The nanobody covered a mostly helical surface on a DUF7878 domain-containing protein from Chitinophaga. Helical stretches from the beginning, middle and end of the chain met there, beside a short loop, and presented a mix of leucines and charged side chains. All the structures and binding effects described here were model predictions, and experiments might show something different.

The target's sequence was: MVKITFQITDTPTADTGLDALAYMEGDMQIHLHNTLFVSLPRTLLLDFAGFAQRWLDNHETSPSAYLPMNQEEAVLSIEKAGAGHYRITAANAEKGDFPPVKEEHVAEAFAKFLDELEKELRK

The starting nanobody's sequence was: EVQLVESGGGLVQPGGSLRLSCVGSGRDSRMNLAGWYRQAPGQEPEFLARILLGGSTNYADSVKGRFTISRDLAKSTVYLQMDYLKPEDTAVYYCNAYFLNPSQLAWGQGTQVTVSS

Predicted complex (target, then binder):
Amino acid sequence: MVKITFQITDTPTADTGLDALAYMEGDMQIHLHNTLFVSLPRTLLLDFAGFAQRWLDNHETSPSAYLPMNQEEAVLSIEKAGAGHYRITAANAEKGDFPPVKEEHVAEAFAKFLDELEKELRK
Amino acid sequence: EVQLVESGGGLVQPGGSLRLSCVGSGRDSRMNLAGWYRQAPGQEPEFLARILLGGSTNYADSVKGRFTISRDLAKSTVYLQMDYLKPEDTAVYYCNAYFLNPSQLAWGQGTQVTVSS
């Protein structure tokens, strides 16, 4: 199971332009198997949305690592680990054993993240 | 790298209508977020409308009810339908869009709209 949560640190208004939204930040948490795997503070949420959408569109040909546009090193990687399974790694991951996750659980978590982000932008 | 090109501007009489188009080009044709702005001479740019990830829209109060934003993801195009135009709507109109693959914000070069008798 994969669960992604986030809290926007500067809530946009209806009049916020796309240029301001491109740099909107939030604190993001990823849970694997109901256990906190990584916290990603000050994440550019639309930038991560781009990574999530690219993965949903074609994760076989897309980069398996999320390199934020404002950073020099990848913060998250999703690599195939057997049929229909992916291993998620992160530089600042919590210590522990995090077995591979199913493809459909990654897809569901990314789709839900995109949907929740859309709901926040409508407020 | 993606580029945006606006079109559809021109001269129109008060009370008339125009439809602006903003076409994205490049490898990724998906415009997941897009917006329209305008700038009259000597003024700050004014937000008009945006269309969000799932298709929800927001409008500035100054144009609500008169302007309508829409998009066609297959054509990588966003539109601004402008009705009941007034001389105060005279400005250069700009589109912008946030593309998710790769993550990139782009602006168009602008199209002039002039509302005059």

Residues were numbered sequentially along each chain, without an antibody numbering scheme. At the start, the binder's CDR1 reached the target's L18, L46 and D57. CDR2 spanned the loop around A14 and the helix bearing E118, while CDR3 ran from L18 and D19 across to R54. Each variant was built on the incumbent, the best design up to that point, and compared with it.

## Variant 1: a proline in CDR3

The change P102->I brought a large predicted gain. The proline had made no steady contact, and the isoleucine only grazed the target's R54. Its neighbours did more: the binder's L100 now packed against the target's L46, and the backbone of N101 hydrogen-bonded to R54. Proline restricts backbone geometry, so removing it may have let the loop settle better against the helix. This variant became the incumbent.

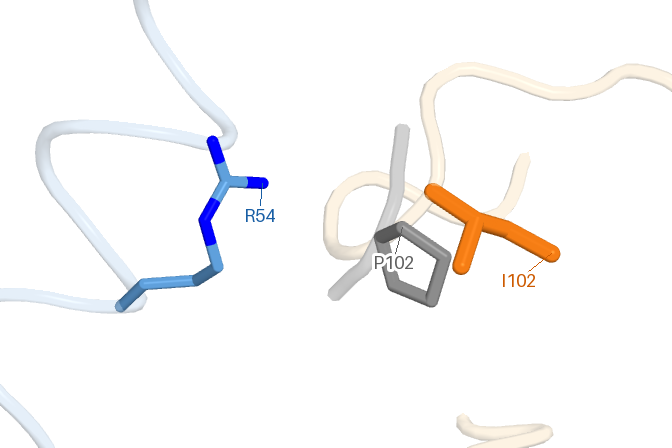
The change P102->I beside the target's R54, with the old side chain in gray, the new one in orange and target residues in blue. The close-ups each come from a single predicted structure, whose polar contacts are dashed; some don't hold up in repeat predictions, and the text doesn't count them.

## Variant 2: a shorter side chain at 52

With L52->V in CDR2, the predicted effect was neutral. Leucine had rested on the target's L121 and R122, whereas valine kept only L121. Elsewhere the binder gained packing on E118 and A14 but lost hydrogen bonds to A14 and R54, and these shifts may have cancelled out. The incumbent kept its leucine.

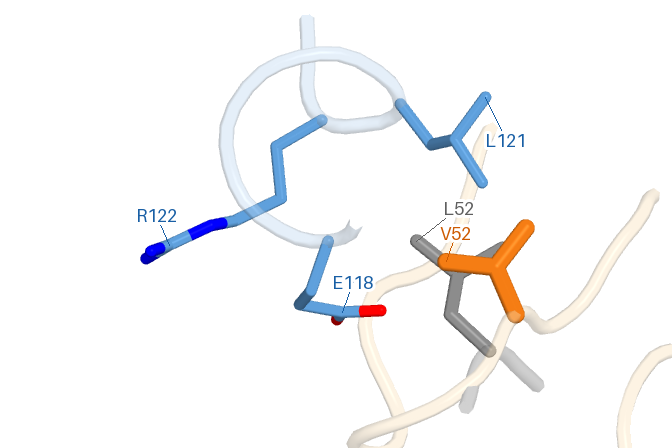
The change L52->V, with the target's E118, L121 and R122.

## Variant 3: a ring at 100

L100->F, in CDR3, was predicted to diminish binding. Leucine had lain against the target's L46, A49 and G50. Phenylalanine kept the latter two but exchanged L46 for the polar Q53, and the binder's N101 lost its backbone hydrogen bond to R54. Alanine and glycine leave a shallow surface on a helix, and the rigid ring perhaps fitted it less well, disturbing the residue next door. The change was dropped.

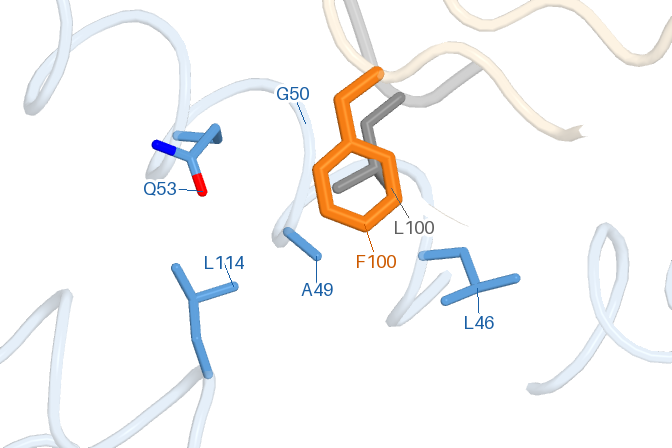
The change L100->F, with the target's L46, A49, G50, Q53 and L114.

## Variant 4: histidine in CDR2

For L53->H, the predicted effect was strongly positive. Leucine had packed on the target's L117 and made a backbone hydrogen bond to E118. Histidine packed across L114, L117 and E118 and hydrogen-bonded to the backbone of L114. Its ring offers both a flat face for packing and polar nitrogens, a combination that probably suited this part of the helix. Farther away, the binder's N58 and W107 picked up packing on the target's A14 and D19, although other contacts with A14 and L46 lapsed. The new incumbent carried H53 along with I102.

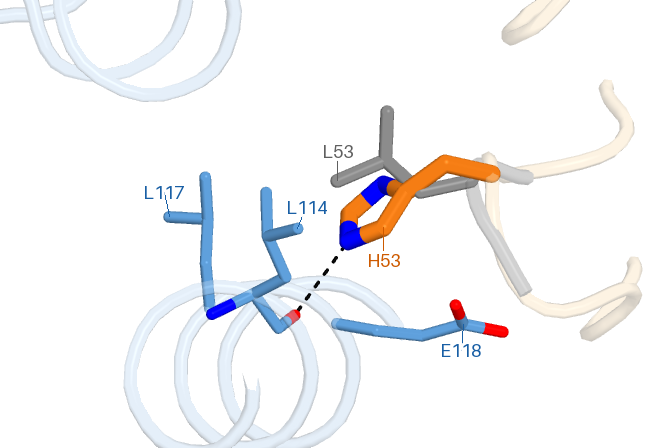
The change L53->H, with the target's L114, L117 and E118.

## Variant 5: lysine in CDR3

N101->K left predicted binding essentially unchanged. Asparagine had contributed a backbone hydrogen bond to the target's R54. Lysine kept it, laid its long chain along Q53, R54 and D57, and formed a salt bridge with D57. However, the binder's R30 lost its own bridge to that aspartate, and contacts with the target's T13 and G50 also went. The charge pair had apparently just changed hands, and the incumbent stayed.

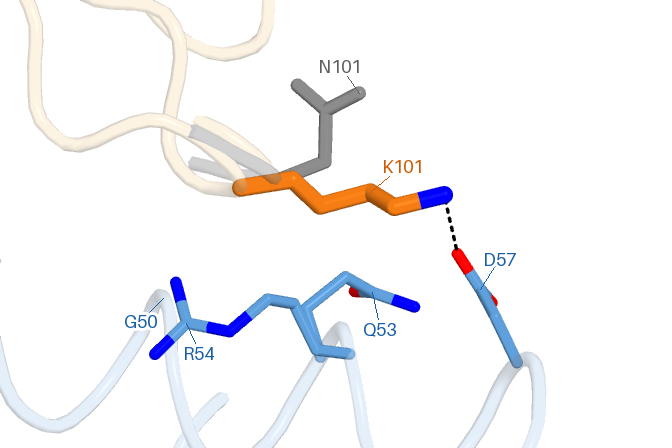
The change N101->K, with the target's G50, Q53, R54 and D57.

## Variant 6: a change in each CDR

Together, R30->N, S56->D and L105->F produced a large predicted loss. Asparagine at 30 gave up the salt bridge to the target's D57. At 56, serine had hydrogen-bonded to E118; aspartate gained a bridge to R122 but put a negative charge close to that glutamate. Phenylalanine at 105 touched L18 and D19 as leucine had, while the binder's N58 and W107 lost their packing. Charge repulsion was a plausible cause, but the blame could not be assigned to a single change. None was kept.

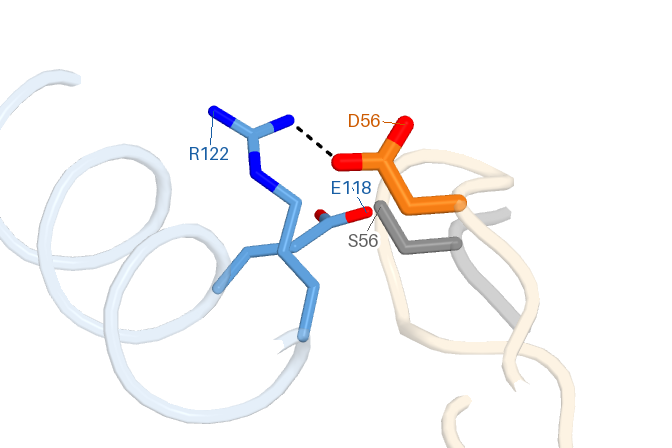
The change S56->D, with the target's E118 and R122.

## Variant 7: valine at 105

The CDR3 change L105->V gave neither a predicted gain nor a loss. Leucine had covered the target's L18 and D19, and valine reached only D19. The binder's framework residue Y37 also let go of G17 and L18. In possible compensation, the binder's W107 and R50 gained hydrogen bonds to D19 and A14, and L100 regained L46. Leucine remained in the incumbent.

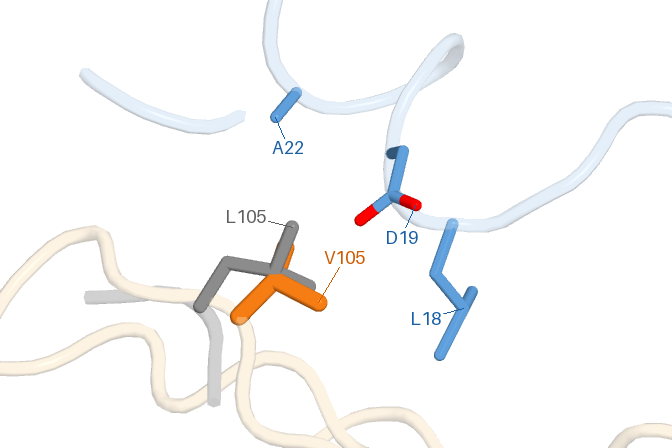
The change L105->V, with the target's L18, D19 and A22.

## Variant 8: the base of CDR3

N96->L came with a predicted loss. Both side chains packed on the target's L18, so the extra hydrophobicity bought no new partner. Meanwhile, the binder's R50 lost its hydrogen bond to the backbone of T13, and N58 came off A14. A small shift of the binder away from that loop could have been responsible, though the local contacts did not explain it. Asparagine was retained.

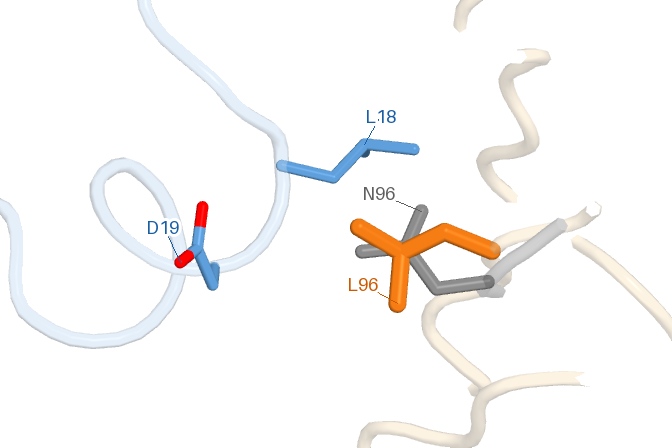
The change N96->L, with the target's L18 and D19.

## Variant 9: CDR1 and CDR2 together

The combination of R30->S, A34->N and G55->F was predicted to diminish binding sharply. Serine at 30 abandoned the bridge to the target's D57, and position 34 only brushed L18 before and after. Glycine at 55 had made a backbone hydrogen bond to E118, which phenylalanine lost. The binder's R50, L52 and H53 each lost a contact too, despite new framework contacts with G17 and D19. Glycine permits turns that other residues resist, so CDR2 may have been distorted, but that change was not tested alone. The incumbent stood.

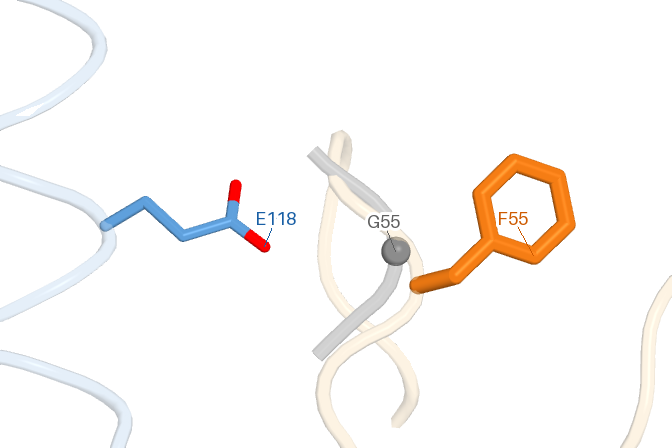
The change G55->F, with the target's E118.

## Variant 10: a charge at 100

A large predicted loss followed L100->R. In the incumbent, leucine packed on the target's A49, G50 and Q53; with arginine, the binder could not be placed reliably, so there were no new contacts to read. Taken with the phenylalanine result, this suggested that the site favored a moderately sized aliphatic side chain over a bulky or charged one. Leucine stayed.

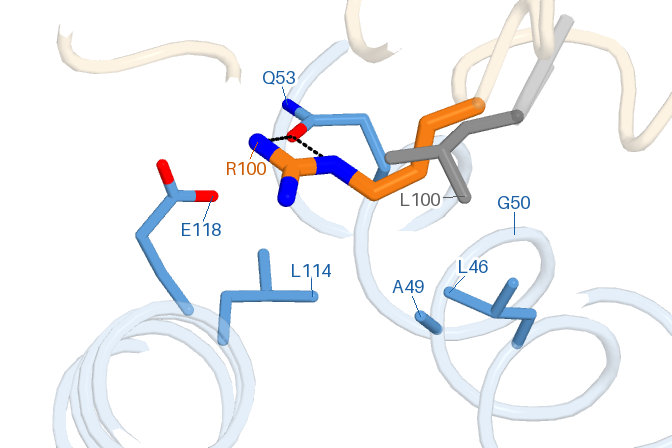
The change L100->R, with the target's L46, A49, G50, Q53, L114 and E118.

## Variant 11: a ring at 105

On its own, L105->F had a negative predicted effect. Phenylalanine met the target's L18 and D19 just as leucine had, but the binder's W107 lost D19, N58 lost A14, and R50 lost T13. Since the smaller valine had been tolerated, extra bulk seemed the likely problem. This loss was milder than that of variant 6, suggesting that the other changes there had added to the cost. The ring was discarded.

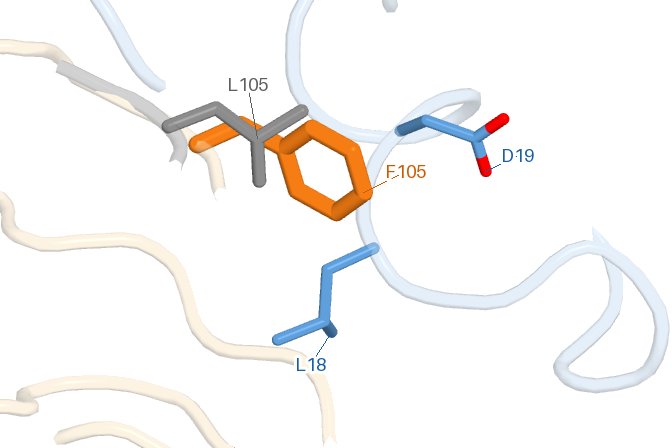
The change L105->F, with the target's L18 and D19.

## Variant 12: threonine in CDR2

H53->T was predicted to diminish binding greatly. Histidine's packing on the target's L114 and L117 disappeared, as did its hydrogen bond to L114, leaving threonine in only faint contact with E118. The binder's R50 also loosened from T13 and A14. Threonine can form hydrogen bonds but was probably too short here. Leucine had offered reach without a polar side chain, and histidine offered both, so it was kept.

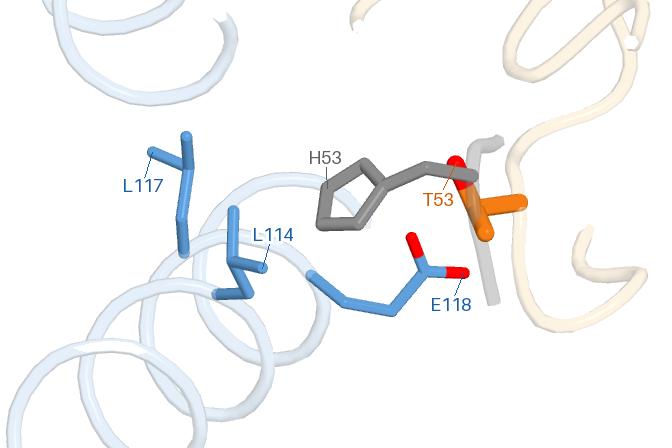
The change H53->T, with the target's L114, L117 and E118.

## Variant 13: glycine at 50

The predicted effect of R50->G, in CDR2, was strongly negative. Arginine had hydrogen-bonded to the backbone of the target's T13, T16 and L121 while packing on A14 and L21. Glycine held none of these, and the binder's H53 slipped from L114 and L117 toward Q53. Arginine's long chain and multiple hydrogen-bond donors had evidently spanned the gap between the loop and the C-terminal helix, probably steadying CDR2 as a whole. The incumbent was unchanged.

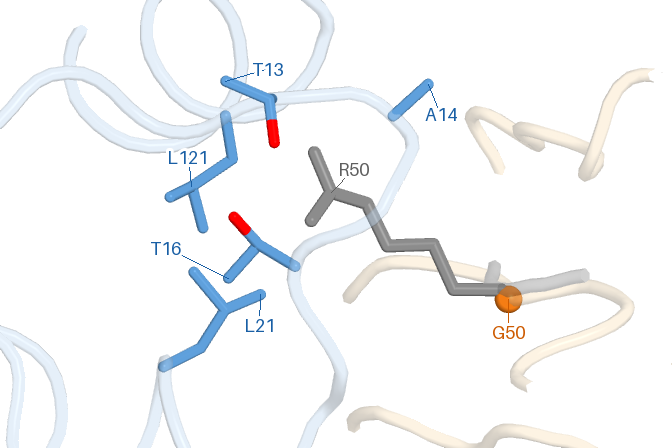
The change R50->G, with the target's T13, A14, T16, L21 and L121.

## Variant 14: positions 33, 53 and 96

Combining L33->W, H53->L and N96->R gave a large predicted loss. The binder's L33 had packed on the target's L18 and L46, N96 on L18, and H53 on the helix around L117. No dependable model of the new complex emerged. Returning to leucine at 53 undid an earlier predicted gain, and tryptophan and arginine may have crowded L18, but their shares could not be separated. All three were rejected.

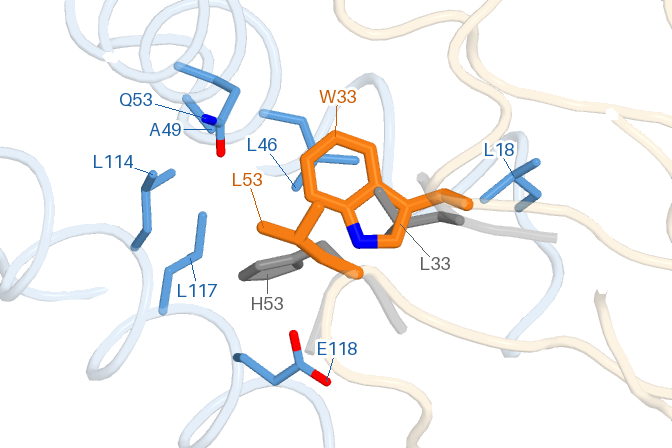
The changes H53->L and L33->W, with the target's L18, L46, A49, Q53, L114, L117 and E118.

## Variant 15: glutamate at 56

S56->E, in CDR2, resulted in a large predicted loss. Glutamate formed a salt bridge with the target's R122 and kept the backbone hydrogen bond to E118, but lost serine's side-chain bond and packing there. The binder's H53 also came away from L114, and L52 from R122. As with aspartate earlier, a bridge to R122 did not rescue the variant, which suggested that an acid was poorly suited to a position beside E118. Serine remained.

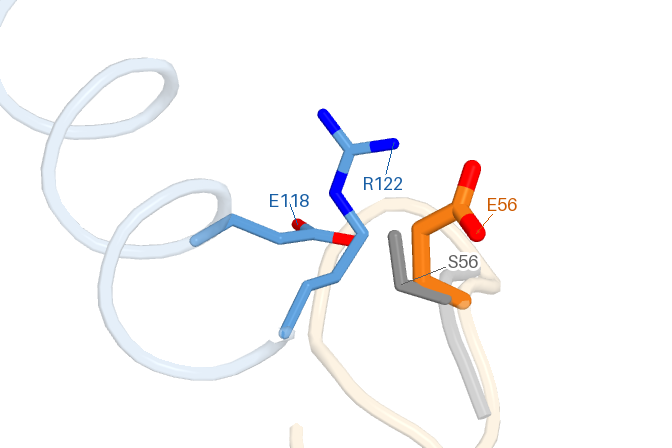
The change S56->E, with the target's E118 and R122.

## Variant 16: CDR1 and CDR3 together

Made together, D28->N, F99->M and N101->K were predicted to boost binding. Positions 28 and 99 had no steady target contact before or after. Lysine again added packing on the target's Q53, R54 and D57 and took over the salt bridge from the binder's R30. The binder's R50 gained a hydrogen bond to the backbone of A14, while L100 lost G50. Lysine alone had been neutral, so the other changes presumably contributed, perhaps through loop shape or overall charge, but the contacts did not show how. All three were carried forward.

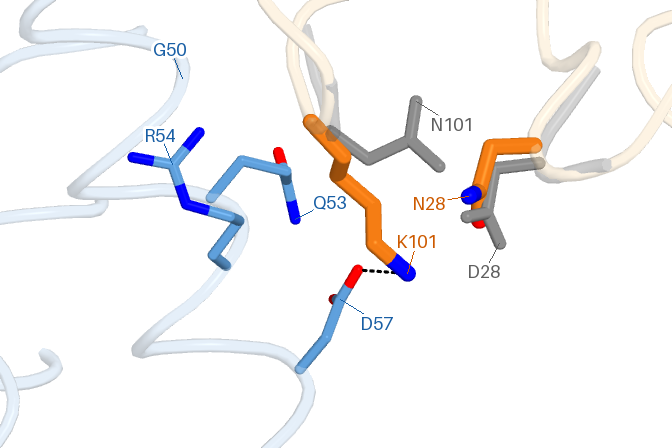
The changes N101->K and D28->N, with the target's G50, Q53, R54 and D57.

## The resulting design

Variant 16 was the best design overall, with a confidently modelled interface and a large predicted gain over the start. It carried D28->N, L53->H, F99->M, N101->K and P102->I.

Its sequence was: EVQLVESGGGLVQPGGSLRLSCVGSGRNSRMNLAGWYRQAPGQEPEFLARILHGGSTNYADSVKGRFTISRDLAKSTVYLQMDYLKPEDTAVYYCNAYMLKISQLAWGQGTQVTVSS

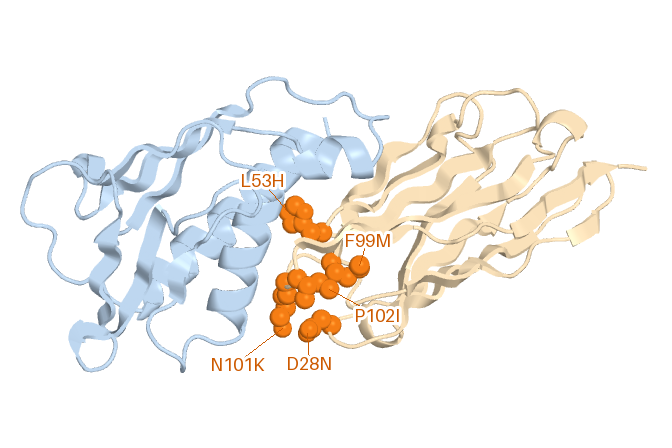
The whole final complex, with the target in pale blue, the binder in pale orange and the side chains that differ from the start as orange spheres.

## What the target wanted

The predictions favored a CDR2 held closely against the target's loop and C-terminal helix. That meant a long hydrogen-bond donor, arginine, at binder position 50, and histidine at 53 to pack and hydrogen-bond around the target's L114. The binder's G54 and G55 offered backbone bonds to E118, and a small, neutral serine suited 56. Position 52 accepted leucine or valine.

Around the target's L18 and L46, the binder's L33, Y37 and Y98 supplied packing, with asparagine preferred to leucine at 96 and leucine or valine at 105. Along the middle helix, the predictions favored leucine at 100 and isoleucine over proline at 102. Lysine at 101 could pair with the target's D57, but was part of a predicted gain only alongside N28 and M99.

They disfavored shortening the binder's 50 or 53, an acid at 56, phenylalanine at 100 or 105, and arginine at 100. On this surface, a new salt bridge or a larger hydrophobic side chain was not enough for a predicted gain when neighbouring contacts were given up in exchange.